The target is a bacterial protein tyrosine phosphatase, and the binder is a nanobody. All structures and binding effects described here are inferred by computation, not observed in experiments.

Target sequence: MTEKKHRILFVCMGNICRSPTAEGLLIEKVNAENTSLKYEIDSCGTHDYHLGHPPDARSQEAAAQRGIDLSDLRSRKIRSSDFEYFDLILVMDNLNRENLMHLCPDDHKYKIKLMLDYLPGHSLDEVPDPYYGGDRGFEEVLDILEEAIEALYEDLC

Starting nanobody: QVQLVESGGGSVQAGGSLRLSCAASGSDDIIFSMGWYRQAPGKQRELVAAIDIVGAPYYADFVKGRFTISRDNAKNTVYLQMNSLKPEDTAVYYCKAEVIYKDSDYGLEDYWGQGTQVTVSS

A model of the two together, with the target as the first chain:
């Protein structure tokens, strides 16, 4: 039997902070485990406010300090075809989820889950949006997403 | 077909305020987002502020807390309260709506207003 490929899409509002960071973290994890052929990993935004832009420089800096290179990633808006193509669509907060629920066909809505559902004991239910905050917010996002991506990877195995 | 009608533009002295309105009509389709773009002579059109169906606002960096966007879903109307206006805010302001196209692929379709002039004199 051919081994099933996991198609995973990370989603936040603008696709410049949280979702590209999650994408980069999972890519690094699957590469380190030599399992990259089992995964297809992407990210996008619910909106096109930053279309075509690389990740926020503060997100890139925080990721780079941990050996994660986000510089080649570019913001894109979610497409209608994404709901069919991906097996799992991981949103960063409830506003992302609610926005996608307006766009997603009913028979694909079950694919949409909160990123922090993988950390049920965590004090936060959502990955906070660091965009309007200070530099500490970007490190906190990295810390939370590292933990959530580890838990996600273990669940998928 | 969705039609967008802007109002509230005009002339004001620097430091003054204006409130723009944009009412959407002509369809029962769901409006996913509404927002304001502006275009000054010789410049490209740029996003000023937007608000989505869940009420989440977005502001361009140059706004710096001077403008507030809000949405009245019952009236399909978006408002832009512009305070502390500067001469560099002089532009034509365009309303944009993204409408959920309920054909088979769940696409989004953009609609634009005709624009309303905002002039800020020093």
């Amino acid at each position: 039997m051919t081994e099933k490929k996991h198609r995973i899409l990370f989603v936040c509002m603008g696709n410049i902070c949280r979702s590209p960071t999650a994408e980069g973290l999972l890519i690094e994890k699957v590469n380190a485990e030599n399992t990259s052929l089992k995964y297809e990993i992407d990210s996008c935004g619910t909106h096109d406010y930053h279309l075509g832009h690389p990740p926020d420089a503060r997100s890139q800096e925080a990721a780079a300090q941990r050996g994660i290179d986000l510089s080649d990633l570019r913001s894109r808006k979610i497409r209608s075809s994404d709901f069919e193509y991906f097996d799992l669509i991981l949103v960063m907060d409830n506003l992302n989820r609610e926005n996608l629920m307006h766009l997603c066909p009913d028979d694909h809505k079950y694919k949409i889950k909160l990123m922090l559902d993988y950390l049920p004991g965590h004090s936060l239910d959502e990955v906070p949006d660091p965009y309007y905050g200070g530099d500490r917010g970007f490190e906190e996002v990295l810390d939370i997403l590292e933990e959530a991506i580890e838990a996600l990877y273990e669940d998928l195995c | 077909q969705v039609q967008l009608v802007e109002s509230g533009g005009g002339s004001v002295q620097a430091g003054g305020s204006l409130r723009l309105s944009c009412a959407a009509s002509g369809s029962d389709d769901i409006i996913f987002s509404m927002g304001w773009y502006r275009q000054a002579p010789g410049k490209q059109r740029e996003l000023v502020a937007a608000i989505d169906i869940v009420g989440a606002p977005y502001y361009a960096d140059f706004v710096k807390g001077r403008f507030t966007i809000s949405r009245d879903n019952a009236k399909n109307t978006v408002y832009l309260q512009m305070n502390s206006l500067k001469p560099e805010d002089t532009a034509v302001y365009y309303c944009k709506a993204e409408v959920i196209y309920k054909d088979s692929d769940y696409g989004l379709e953009d609609y634009w207003g005709q624009g309303t002039q905002v002039t800020v004199s020093s």

Residues are numbered sequentially along each chain, not by an antibody scheme. The nanobody's Phe32, in CDR1, rests against target His47, Asn99 and Leu103. In CDR2, Asp52 hydrogen-bonds to target His47 and Asn99, while Ile53 and Val54 lie along the helix bearing Leu95, Glu98, Asn99 and His102. Binder Leu47, Ala50 and Tyr58 gather around target Tyr49. From CDR3, Glu98 forms a salt bridge with target Lys77, and Ile100, Tyr106 and Leu108 cover target Leu103.

The first variant combines A56K, Y58T and Y59F in CDR2 with L108Y in CDR3, and is predicted to bind far more weakly. No reliable complex emerges, so its contacts cannot be read. Binder Tyr58 normally lies against target Tyr49 and hydrogen-bonds to His50. Threonine may be too short for that role, though any of the substitutions could be responsible.

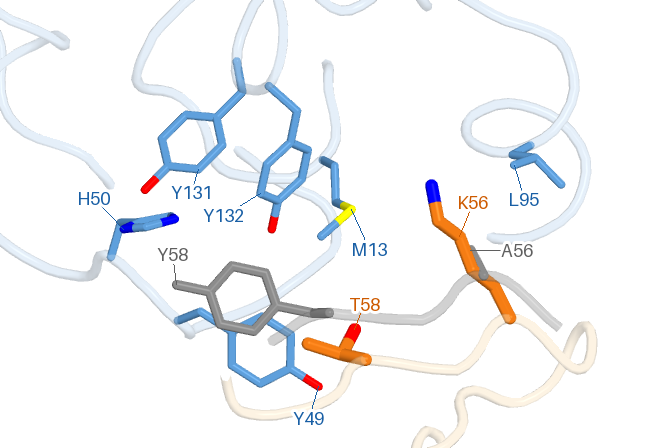
Y58T and A56K near target Tyr49, His50 and Leu95, with old side chains in gray, new ones in orange and target residues in blue. Here and below, any dashes link polar atoms that lie close in one sampled model; the description keeps to bonds found in a majority of the models.

Pairing F32Y with Y106F is predicted to boost binding. Binder Tyr32 keeps the old ring's contacts and adds a hydrogen bond to the backbone of target Thr46, a plausible benefit of its hydroxyl. Phe106 stays on target Leu103 but trades Pro105 for Arg79, Ser80 and Phe83. Either change may contribute, and this variant becomes the current lead.

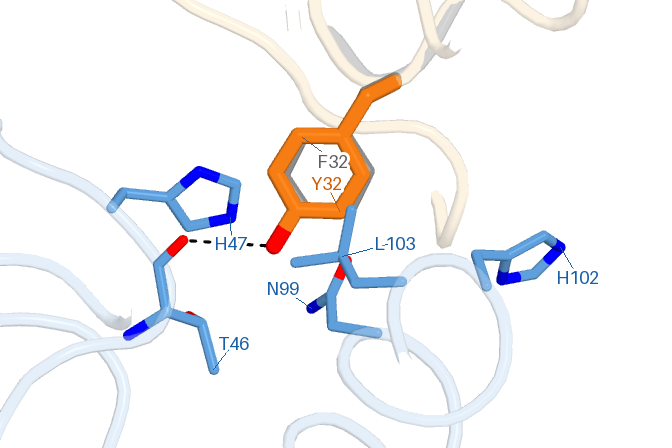
F32Y beside target Thr46, His47, Asn99 and Leu103.

With I30T and K96R, computed binding goes up. Binder position 30 makes no lasting contact before or after. Neither does Lys96, but Arg96 forms a salt bridge with target Asp48. That pairing probably helps, despite the nearby positive charge of target Lys77 and looser contact between binder Phe106 and target Ser80. Both substitutions are carried forward.

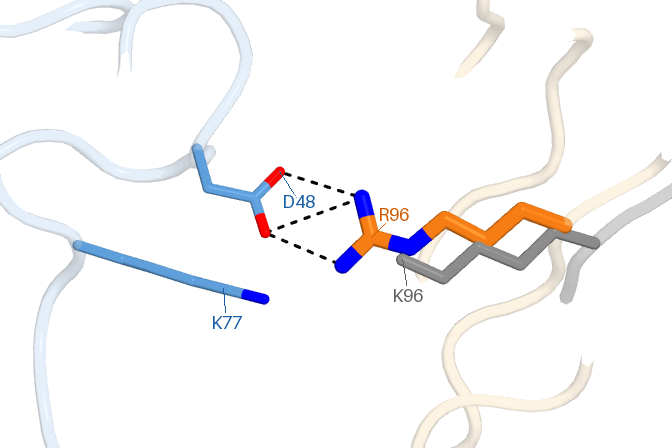
K96R with target Asp48 and Lys77.

Y59W together with E98K comes out behind in the prediction. Binder Trp59 gains packing and a backbone hydrogen bond with target Tyr132, while Lys98 switches its salt bridge from target Lys77 to Asp48. Since binder Arg96 already serves Asp48, the reversal may duplicate one pairing at the expense of another.

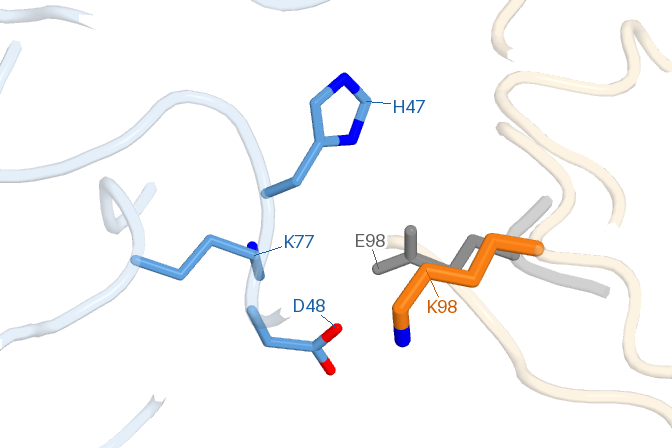
E98K among target His47, Asp48 and Lys77.

The combination of Y59S, D105G, F106Y and G107Y is predicted to stabilize the complex. The restored Tyr106 sits against target Arg79, Ser80, Phe83 and Leu103, and hydrogen-bonds to Ser80 through both its backbone and its side chain. Binder Ser59 bonds through its backbone to target Tyr132, and binder Lys102 now reaches the backbone of target His102, although binder Ile100 and Leu108 lose some packing. Gly105 and Tyr107 hardly engage the target, but glycine's flexibility may help the loop settle. The whole set enters the current lead.

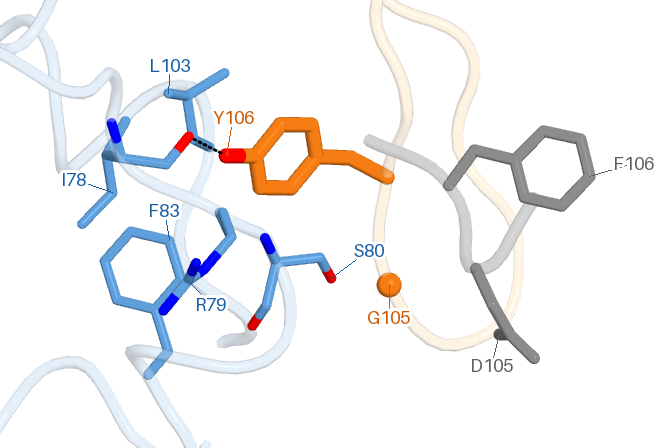
F106Y and D105G near target Arg79, Ser80, Phe83 and Leu103.

Computed binding goes down sharply with D52N, V54L, G105S and Y106F. Binder Asn52 still touches target His47 but lacks aspartate's hydrogen bonds to His47 and Asn99. Phe106 likewise keeps its packing while giving up the bonds to target Ser80. Leu54 and Ser105 contact much the same residues as before, so the lost polar interactions are the likelier cause.

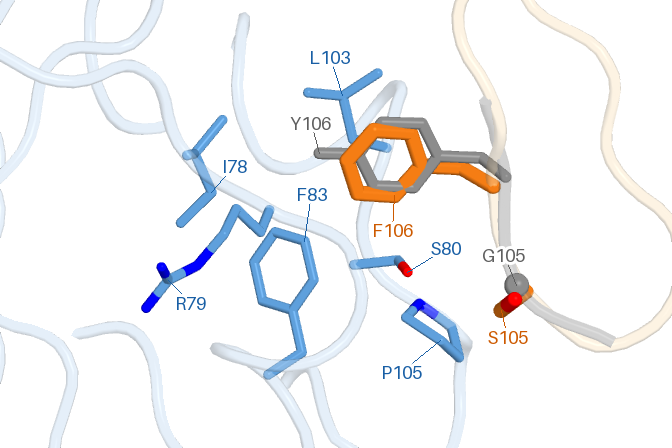
Y106F and G105S beside target Arg79, Ser80, Phe83 and Leu103.

A variant carrying A50S, I53L, R96M and Y106A is predicted to destabilize the complex severely. Binder Ser50 gains a hydrogen bond to target Tyr49, and Leu53 stays on target His102. However, neutral Met96 cannot pair with target Asp48, and little Ala106 reaches only Leu103. Hydrogen bonds from binder Tyr58 and Lys102 also disappear, and these losses seem to outweigh the gain.

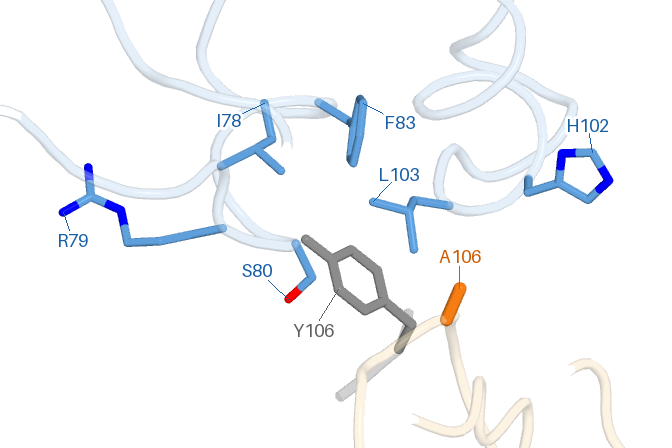
Y106A facing target Arg79, Ser80, Phe83 and Leu103.

Y32F plus D52N is predicted to diminish binding greatly. These conservative substitutions preserve their packing but remove the hydrogen bonds to target Thr46, His47 and Asn99, and binder Tyr58 and Lys102 lose theirs too. Phenylalanine has no hydroxyl, and asparagine replaces a charged acceptor with a neutral amide. Shape alone appears insufficient here.

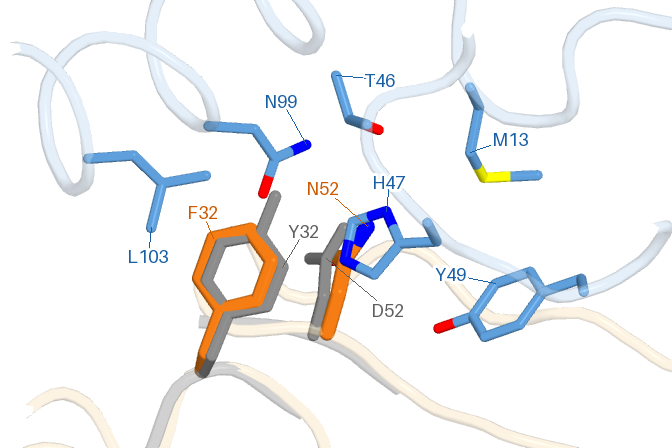
Y32F and D52N around target Thr46, His47, Asn99 and Leu103.

The variant with V54N and Y106L falls far behind in the prediction. Binder Asn54 hydrogen-bonds to target Asn99 but abandons valine's packing along the helix, and binder Asp52 loses its own bond to Asn99. Leu106 shifts toward target Cys104 and Pro105, keeping Leu103 but leaving Arg79, Ser80 and Phe83. One polar gain seems poor compensation for so much lost surface.

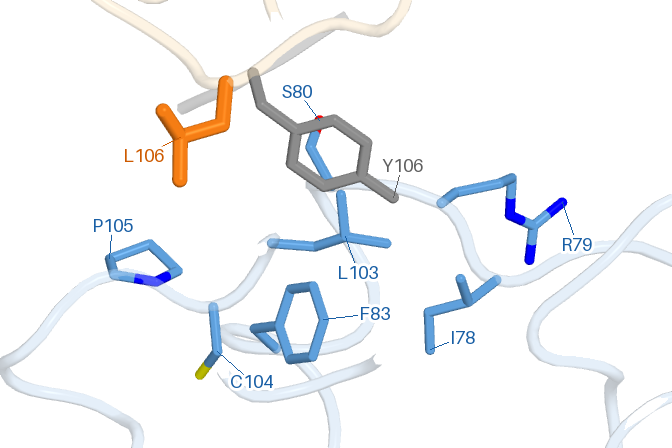
Y106L near target Phe83, Leu103, Cys104 and Pro105.

Introducing D52L and S59Y gives a design predicted to bind more weakly. Binder Leu52 rests on target Thr46 and Asn99, but its hydrocarbon side chain cannot replace aspartate's hydrogen bonds, and binder Tyr32 loses contact with target His47. Tyr59 keeps the backbone bond to target Tyr132, which points to position 52 as the more probable cause.

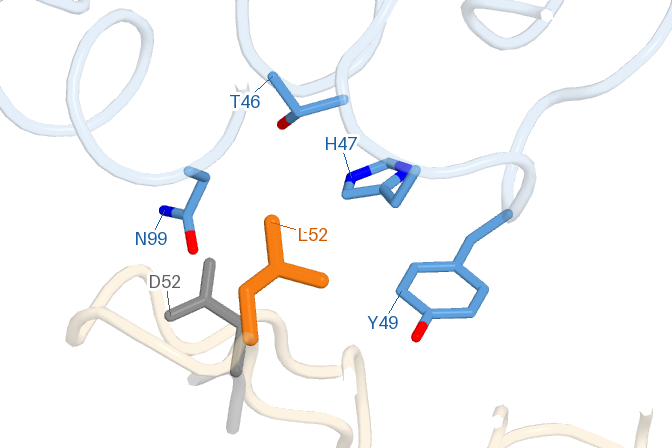
D52L among target Thr46, His47 and Asn99.

I51L with K102L is predicted to diminish binding. Binder Ile51 only grazes target Tyr49, and Leu51 makes no lasting contact. Binder Leu102 has no amino group to offer the backbone of target His102 and loses touch with the target, while Tyr106 slips off target Arg79. This suggests that the lysine helps hold CDR3 in place.

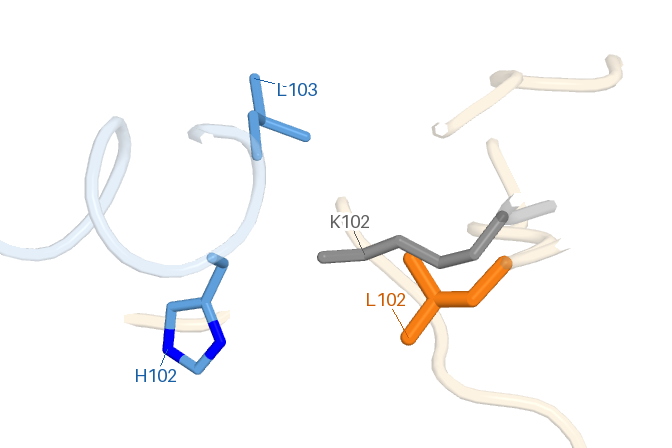
K102L beside target His102 and Leu103.

Y32F, V54I, G105R and Y106W together send computed binding steeply down. Binder Trp106 covers a broad patch and bonds to the backbone of target Leu103, but forfeits the bonds to Ser80. Phe32 loses its bond to target Thr46, Ile54 packs as valine does, and Arg105 merely brushes the surface. With hydrogen bonds from binder Asp52 and Lys102 also lost, extra bulk apparently cannot make up for the polar contacts.

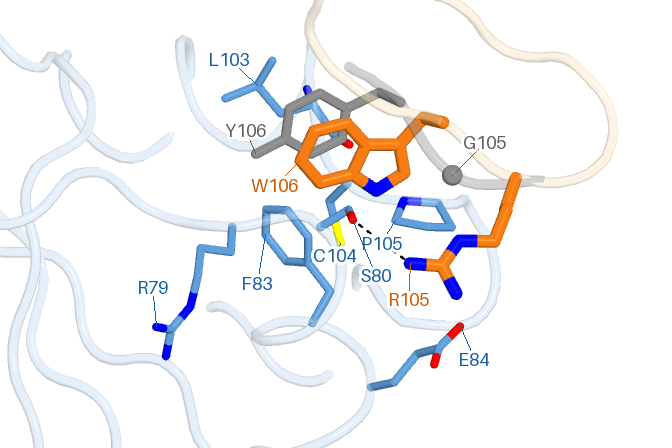
Y106W and G105R near target Arg79, Ser80, Phe83, Glu84 and Leu103.

The set Y32R, I51A, V54G and Y58F is predicted to bind much more weakly. The model gives no dependable placement, so any explanation is tentative. The substitutions remove binder Tyr32's ring, Val54's helix-facing side chain and the Tyr58 hydroxyl suited to bonding with target His50.

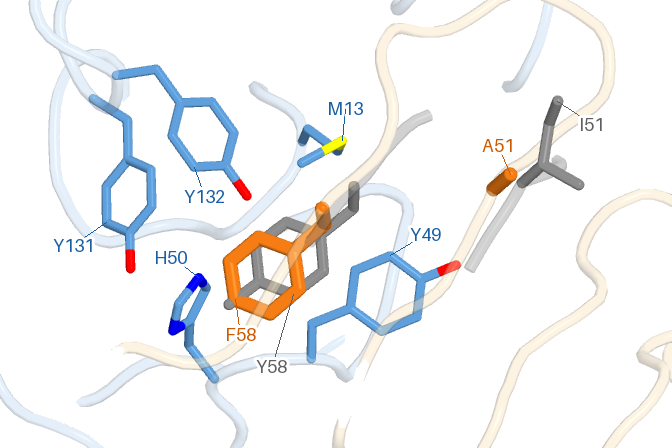
Y58F and I51A with target Tyr49, His50, Tyr131 and Tyr132.

Combining Y32W, A50D, E98Y and I100P is predicted to destabilize the complex strongly. Here too the binding arrangement is uncertain. Tryptophan may crowd the site by target His47, aspartate puts a charge against target Tyr49, tyrosine cannot form a salt bridge with target Lys77, and proline may distort CDR3.

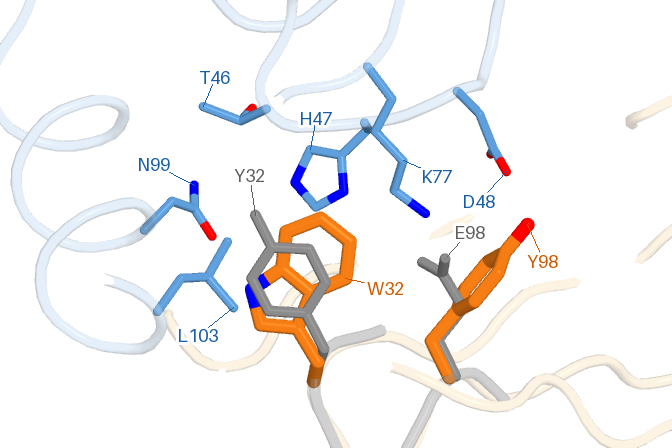
Y32W and E98Y, laid onto the earlier design's pose, near target Thr46, His47, Asp48 and Lys77.

A56D with Y106I comes out behind in the prediction. Binder Asp56 makes closer contact with target Leu95, though a carboxylate is a poor partner for leucine. Ile106 retains only target Leu103, and binder Lys102 loses its hydrogen bond. As with alanine and leucine, a nonaromatic side chain at 106 fails to span the patch.

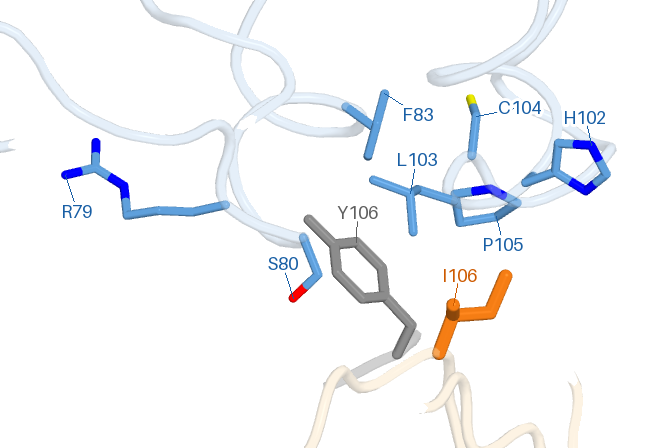
Y106I facing target Arg79, Ser80, Phe83 and Leu103.

S33N and S59R leave computed binding essentially unchanged, and are not carried forward. Binder Asn33 packs against target His47 and hydrogen-bonds to Tyr49, both of which serine only skims. Arg59 keeps the backbone bond to target Tyr132. The contacts do not explain why the additions bring no gain.

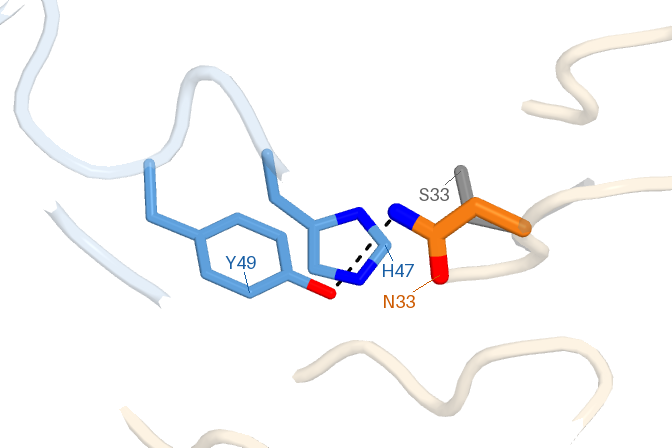
S33N beside target His47 and Tyr49.

The best design overall is the current lead, which carries I30T, F32Y, Y59S, K96R, D105G and G107Y, with Tyr106 restored. It is predicted to bind far more tightly than the starting nanobody, and its interface is modelled with confidence.

Final nanobody: QVQLVESGGGSVQAGGSLRLSCAASGSDDTIYSMGWYRQAPGKQRELVAAIDIVGAPYSADFVKGRFTISRDNAKNTVYLQMNSLKPEDTAVYYCRAEVIYKDSGYYLEDYWGQGTQVTVSS

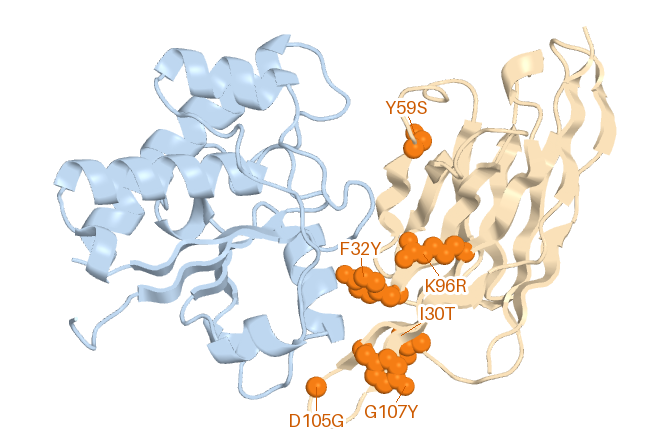
The final complex, with the target in pale blue, the binder in pale orange and side chains that differ from the start as orange spheres.

For this target, the predictions favor close packing secured by well-placed polar groups, although the substitutions came in sets and individual roles remain inferences. The binder does best with tyrosine at 32 to reach target Thr46, aspartate at 52 for His47 and Asn99, and tyrosine at 106 to span Arg79, Phe83 and Leu103 while bonding to Ser80. Binder Arg96 and Glu98 complement target Asp48 and Lys77 respectively. Compact hydrophobic side chains at binder 53 and 54 suit the target helix, with Tyr58 against target Tyr49 and His50, and Lys102 reaching the backbone of target His102. Binder position 59 bonds through its backbone and appears tolerant. The predictions weigh against neutralizing binder Asp52, stripping the hydroxyls from these tyrosines in this design, replacing Tyr106 with an aliphatic residue or tryptophan, and disrupting the charge pairings at 96 and 98.